A tryptophan on a surface loop of a bacterial glutathione peroxidase was our landmark, with an 80-residue helical minibinder modelled against it.

Our target was this peroxidase: MSDSESPVVLTGTMNRLNGSPQDLGEFLGNVTLVVNTASKCGLTPQFEGLQAIYSQKKEEGFTVLGFPANDFMEQEPGSTDEIAEFCQINYGVEFPMFEKTTVVGEEANPLFASLADLSEQPEWNFAKYLIDRDGRLVAKFPAPMNPDDEELVTAIEEALSA

The binder started as: SHYYKMSKKQQKEFKKQALEILDNDPKTTPKDRKQIEKRLDKLLGGGGKVSDAQIVALFKDNHHLPDQVEKMLILFHKMQ

Predicted complex (target, then binder):
Amino acid sequence: MSDSESPVVLTGTMNRLNGSPQDLGEFLGNVTLVVNTASKCGLTPQFEGLQAIYSQKKEEGFTVLGFPANDFMEQEPGSTDEIAEFCQINYGVEFPMFEKTTVVGEEANPLFASLADLSEQPEWNFAKYLIDRDGRLVAKFPAPMNPDDEELVTAIEEALSA
Amino acid sequence: SHYYKMSKKQQKEFKKQALEILDNDPKTTPKDRKQIEKRLDKLLGGGGKVSDAQIVALFKDNHHLPDQVEKMLILFHKMQ
């Protein structure tokens, strides 16, 4: 659990896949799982588990924010429209998805730059960052960890109960 | 970075299975195999403290092998 002196990372505006600007501050009050995603990755089937946990827990104030990124061996080469179509058709994704952005290095978007400073940058596609209801980083979880993993689910449930 | 400590027994088993991952994919060239094994030996020779980023870095010059990166990350976490 983050302490009250930790910076709020859910700040600023980023564009959804449909191009609409989204104030990240609007997610405050939710427990939020931030995930960098890709559509051409061996881990892409994790979208199914991410959608499942979102559906199961959204009424408790839980959300997933998906950030498509091409940073890891170019496994997200598609346009915004292609990414949106892929997520809907193949996995029925209903949680918020954002326009493709850079998530590592000097050009990382402000959200991922903050996460890297507080913890570490993503190591691969599907790294996961748990954010508490106050918008503060709780923990990072590794890319190969499935969304139904007991450690991750327990951390989400604890953040929801806090 | 978050580091995971592997015992000598775990390191030996990890190396065996990591090399099998490389050898089971025809996209792994003999050059790839030699480069990655050398980097893996150096990584494991550092006392067994290994991070996810270091596993990915084994493939820093081998960007045609993304599936092998993923399999090796999965193997690494399965053994924790």

Every structure and every change in binding came from prediction rather than measurement. Each variant was built on the parent sequence, meaning the best design up to that point.

## Variant 1: position 63

The binder's His63, in a loop resting on the target's Met73, was changed to Lys. The predicted hold was neither tighter nor looser. Lysine only grazed Met73, suggesting that close packing here mattered little, and the parent sequence stayed.

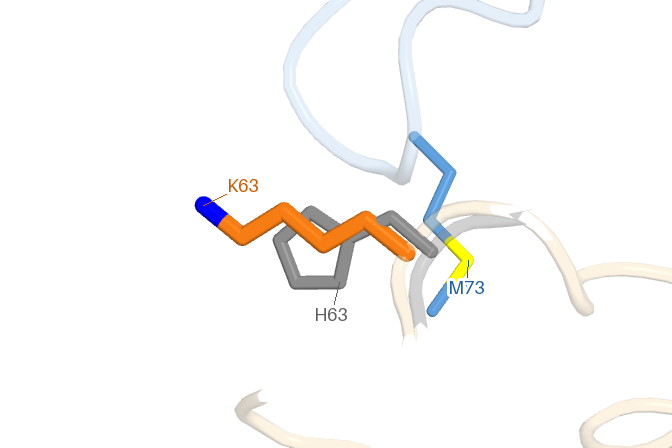
His63 to Lys, with the old side chain gray, the new one orange and the target's Met73 blue. Each close-up shows one of several predicted models, with close polar atoms joined by dashes; a bond that most other predictions lack is treated as absent in the text.

## Variant 2: position 70

Next came Glu70 to Tyr, in the binder's fourth helix. The glutamate lay against the target's Cys41 and Trp124, and hydrogen-bonded to Gln75, Trp124 and the Gly42 backbone. The mutation rendered the modelled binder far less sticky. No reliable placement emerged, probably because a bulky ring could not reproduce the carboxylate's hydrogen bonds.

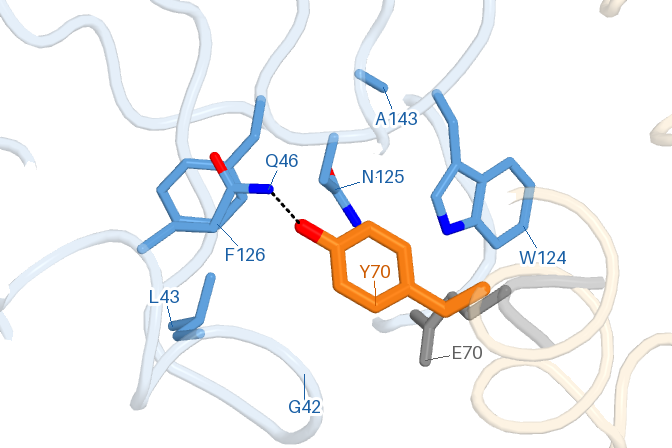
Glu70 to Tyr, with target residues including Gly42, Leu43 and Trp124.

## Variant 3: positions 52, 59 and 70

This variant combined Asp52 to Asn, Phe59 to Arg and Glu70 to Ile. In the binder's third helix, Asp52 sat against the target's similarly charged Glu123, and Phe59 brushed Met73. The predicted verdict was strongly unfavorable. The binding geometry became uncertain; losing Glu70's hydrogen bonds was one plausible cause among three mutations.

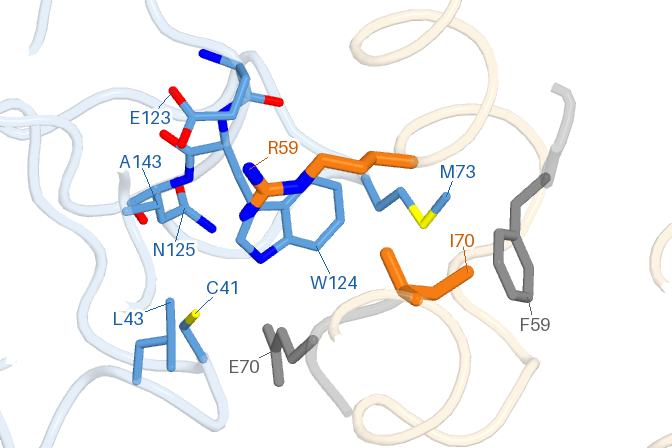
Glu70 to Ile and Phe59 to Arg, overlaid on the parent's pose near the target's Cys41, Met73 and Trp124.

## Variant 4: positions 46, 63 and 74

The changes were Gly46 to Asp, His63 to Lys and Ile74 to Val. Gly46 had no lasting target contact, His63 met Met73, and Ile74 skimmed the target's Leu43 and Pro144. The computed hold was about the same. Lysine rested on Met73 and valine on Pro144, apparently preserving similar packing, but nothing was carried forward.

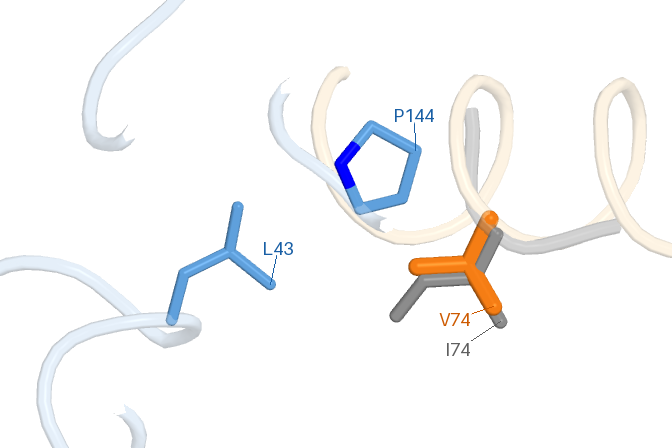
Ile74 to Val beside the target's Leu43 and Pro144.

## Variant 5: position 70

Glu70 to Asp shortened the binder side chain that bridged the target's Gly42, Gln75 and Trp124. This made the binder less sticky in the prediction. Aspartate kept the hydrogen bonds to Gly42 and Trp124 and leaned on Gly42, but lost the Gln75 bond and the packing against Cys41 and Trp124. The binder's His77 gained contact with the target's Met145. Since the charge was unchanged, reach seemed to matter.

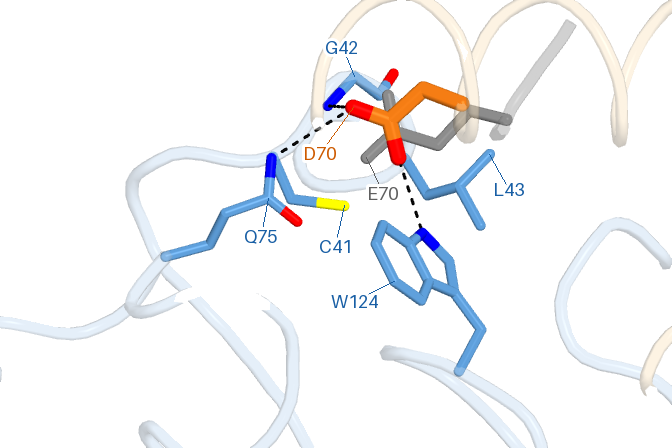
Glu70 to Asp among the target's Cys41, Gly42, Gln75 and Trp124.

## Variant 6: positions 2, 63 and 70

His2 to Arg joined His63 to Tyr and Glu70 to Tyr. His2 lightly touched the target's Glu120, while the other two met Met73 and the Trp124 region, respectively. The computed verdict was heavily unfavorable. No dependable complex appeared, and Tyr70 alone had already been enough to produce that result.

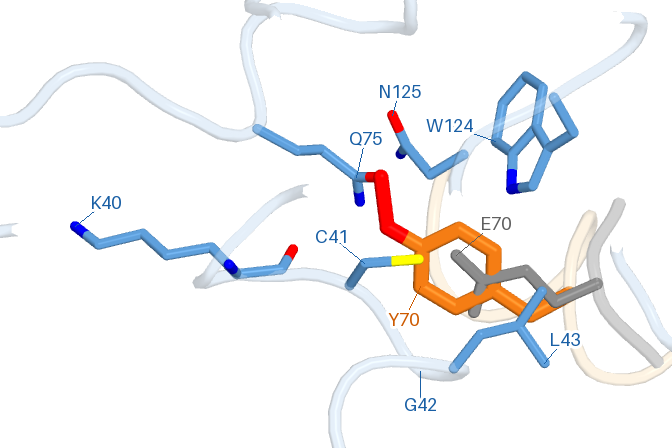
Glu70 to Tyr near the target's Cys41, Gln75 and Trp124.

## Variant 7: position 69

The change was Val69 to Trp, at a fourth-helix position nestled against the target's Met73 and Trp124. The predicted hold was far looser. The binder found no convincing position, suggesting that a space suited to valine could not accommodate an indole ring.

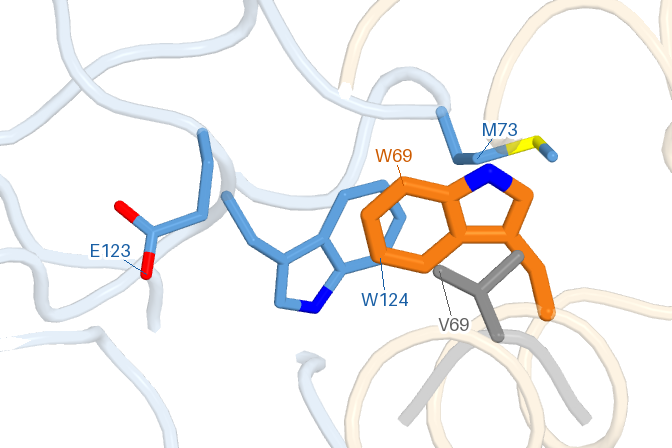
Val69 to Trp with the target's Met73, Glu123 and Trp124.

## Variant 8: positions 2, 59 and 74

His2 to Tyr, Phe59 to Trp and Ile74 to Phe enlarged residues that had only brushed the target, at Glu120, Met73, and Leu43 and Pro144, respectively. Together they left the modelled binder much less sticky. Its placement was unresolved; crowding was possible, but no contacts identified a culprit.

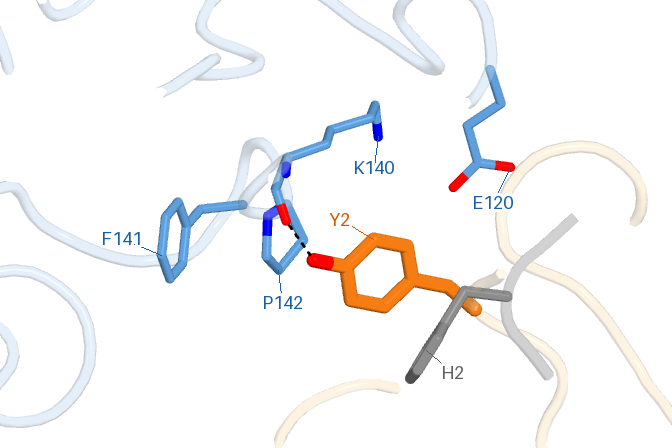
His2 to Tyr near the target's Glu120, Lys140, Phe141 and Pro142.

## Variant 9: positions 52, 59 and 70

Asp52 to Ala, Phe59 to Met and Glu70 to Leu replaced binder residues facing the target's Glu123, Met73 and Trp124, respectively. For this trio, the predicted verdict was sharply unfavorable. No trustworthy interface remained, perhaps because leucine's side chain could not accept hydrogen bonds, though its effect was not isolated.

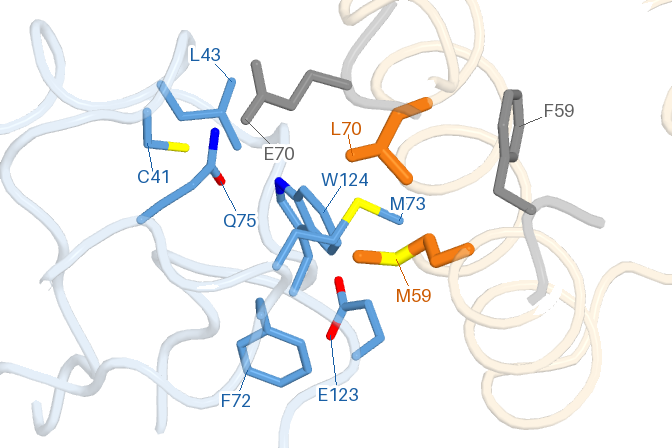
Glu70 to Leu and Phe59 to Met, superimposed on the parent's pose by the target's Met73, Gln75 and Trp124.

## Variant 10: positions 69, 70 and 74

Here the changes were Val69 to Ala, Glu70 to Asp and Ile74 to Glu. The first two residues had pressed on the target's Trp124, and the third had grazed Leu43 and Pro144. The expected hold was much looser, with no clear binding arrangement. Reduced packing and a charge beside nonpolar residues may have compounded aspartate's shorter reach.

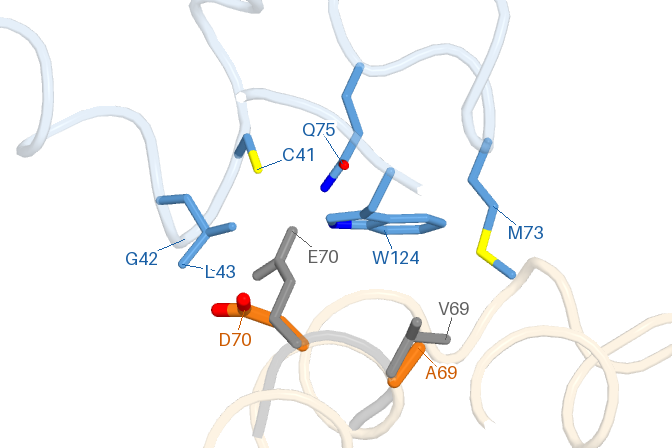
Glu70 to Asp and Val69 to Ala, laid onto the parent's pose near the target's Met73, Gln75 and Trp124.

## Variant 11: positions 52, 59 and 70

Asp52 to Leu, Phe59 to Ala and Glu70 to Arg revisited the positions opposite the target's Glu123, Met73 and Trp124. They were predicted to make the binder far less sticky. It could not be placed reliably. Arginine, a hydrogen-bond donor, probably substituted poorly for an acceptor, although the other mutations may have contributed.

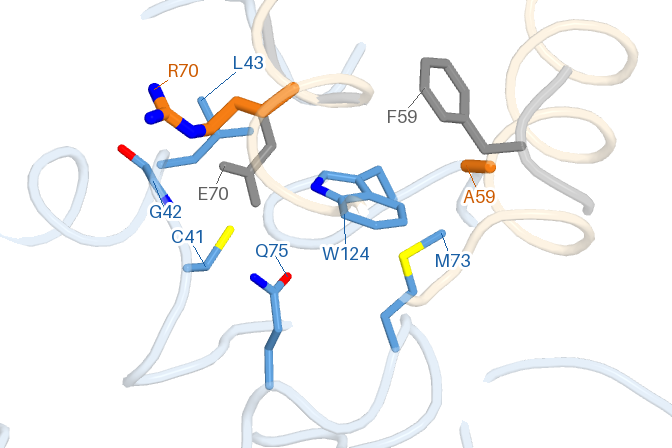
Glu70 to Arg and Phe59 to Ala, overlaid on the parent's pose beside the target's Gly42, Met73 and Trp124.

## Variant 12: position 77

His77 to Tyr altered a fourth-helix residue lying against the target's Pro142 and Pro144. The computed binding verdict was favorable. Tyrosine kept both proline contacts, added Met145 and hydrogen-bonded to the target's Asp149. Its longer reach apparently outweighed a lost hydrogen bond between the binder's Ser1 and the target's Glu120. This variant replaced the starting design as the parent sequence.

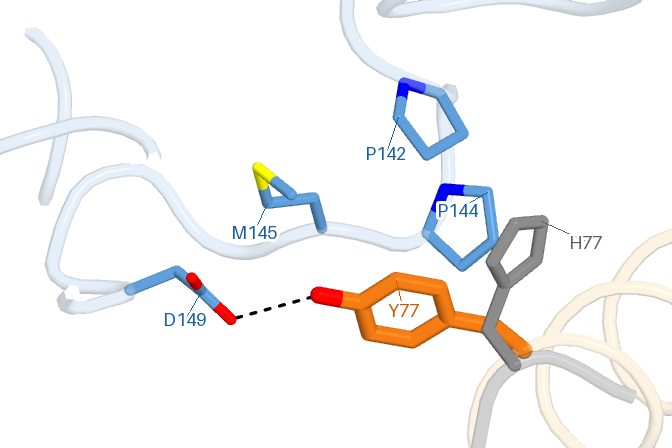
His77 to Tyr with the target's Pro142, Pro144, Met145 and Asp149.

## Variant 13: position 63

On the new parent sequence, the change was His63 to Lys, against the target's Met73. The predicted hold neither tightened nor loosened. Lysine maintained that contact, presumably through its hydrocarbon stem, and was not retained.

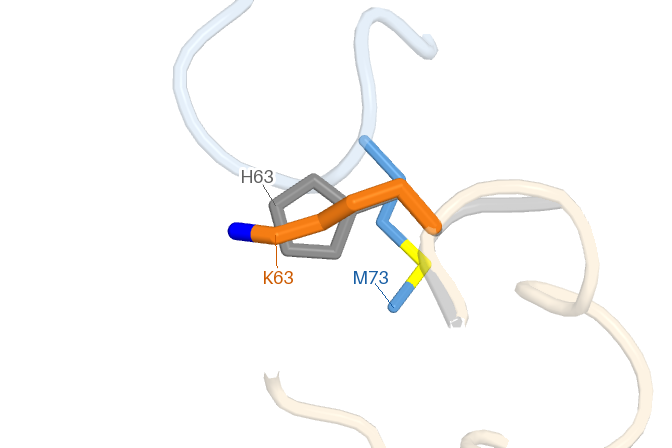
His63 to Lys beside the target's Met73.

## Variant 14: positions 30, 63 and 68

Pro30 to Lys and Gln68 to Ala accompanied His63 to Lys. Only His63 had consistently touched the target, at Met73. The modelled binder came out no more or less sticky. Lys63 still met Met73 while the other two made no lasting contact, which likely explained the result. The parent sequence stood.

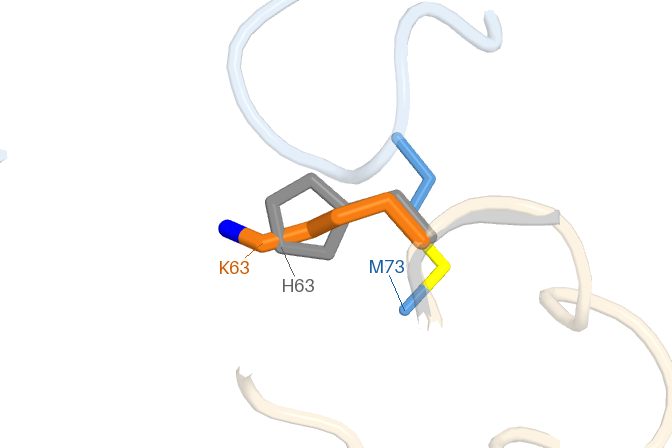
His63 to Lys and the target's Met73.

## Variant 15: positions 65, 66 and 77

This variant carried Leu65 to Trp, Pro66 to Ile and Tyr77 to Ile. Leu65 had skimmed the target's Met73, Pro66 had rested on Met73, Gln75 and Trp124, and Tyr77 had reached from the target's prolines to Asp149. The predicted verdict was strongly unfavorable. No credible pose emerged; added bulk, an altered helix start or the lost tyrosine contacts could each have contributed.

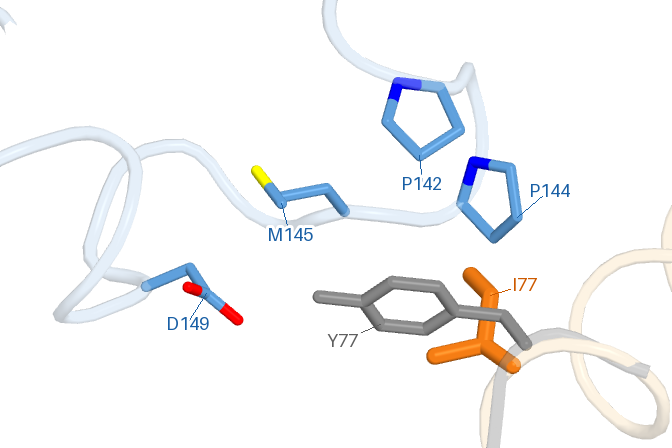
Tyr77 to Ile, superimposed on the parent's pose near the target's Pro142, Pro144, Met145 and Asp149.

## Variant 16: positions 52, 63 and 77

The changes were Asp52 to Tyr, His63 to Lys and Tyr77 to His. Asp52 had faced the target's Glu123, His63 had touched Met73, and Tyr77 had contacted both prolines, Met145 and Asp149. The predicted hold was far tighter, and all three mutations were kept.

Tyr52 lay against the target's Glu123, Pro142 and Pro144. Lys63 stayed on Met73, while His77 touched Pro144 and Met145 without the Asp149 bond. The binder's Val56, Leu73 and Ile74 gained packing against Glu123, Pro144 and Leu43, respectively.

This sequence differed from the neutral first variant only at position 52, which pointed to Tyr52. It probably helped by both removing charge repulsion and laying a ring against the prolines.

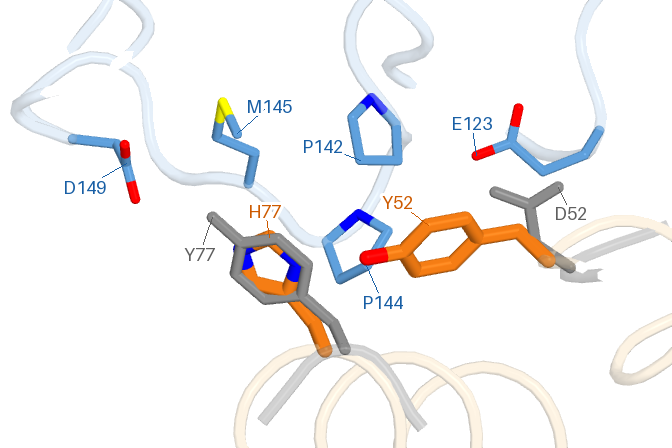
Tyr77 to His and Asp52 to Tyr with the target's Glu123, Pro142, Pro144, Met145 and Asp149.

## What the target wanted

Variant 16 was the best overall, predicted to bind far better than the start: SHYYKMSKKQQKEFKKQALEILDNDPKTTPKDRKQIEKRLDKLLGGGGKVSYAQIVALFKDNKHLPDQVEKMLILFHKMQ

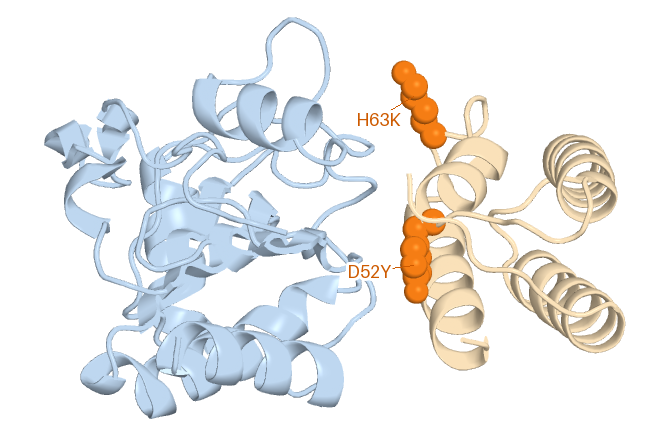
The whole final complex, with the target pale blue, the binder pale orange and side chains differing from the start as orange spheres.

The predictions favored a binder that surrounded the target's Trp124 with nonpolar side chains, here Val56, Pro66, Val69 and Leu73. They favored glutamate at binder position 70, long enough to hydrogen-bond to Gly42, Gln75 and Trp124 together, and tyrosine at 52, covering Glu123 and the prolines. Position 63 accepted histidine or lysine. At 77, tyrosine beat histidine alongside Asp52, but was never tried with Tyr52.

The things to avoid, by these predictions, were shortening or replacing Glu70, putting a large ring at 69, enlarging several lightly touching residues at once, and leaving an aspartate opposite the target's Glu123.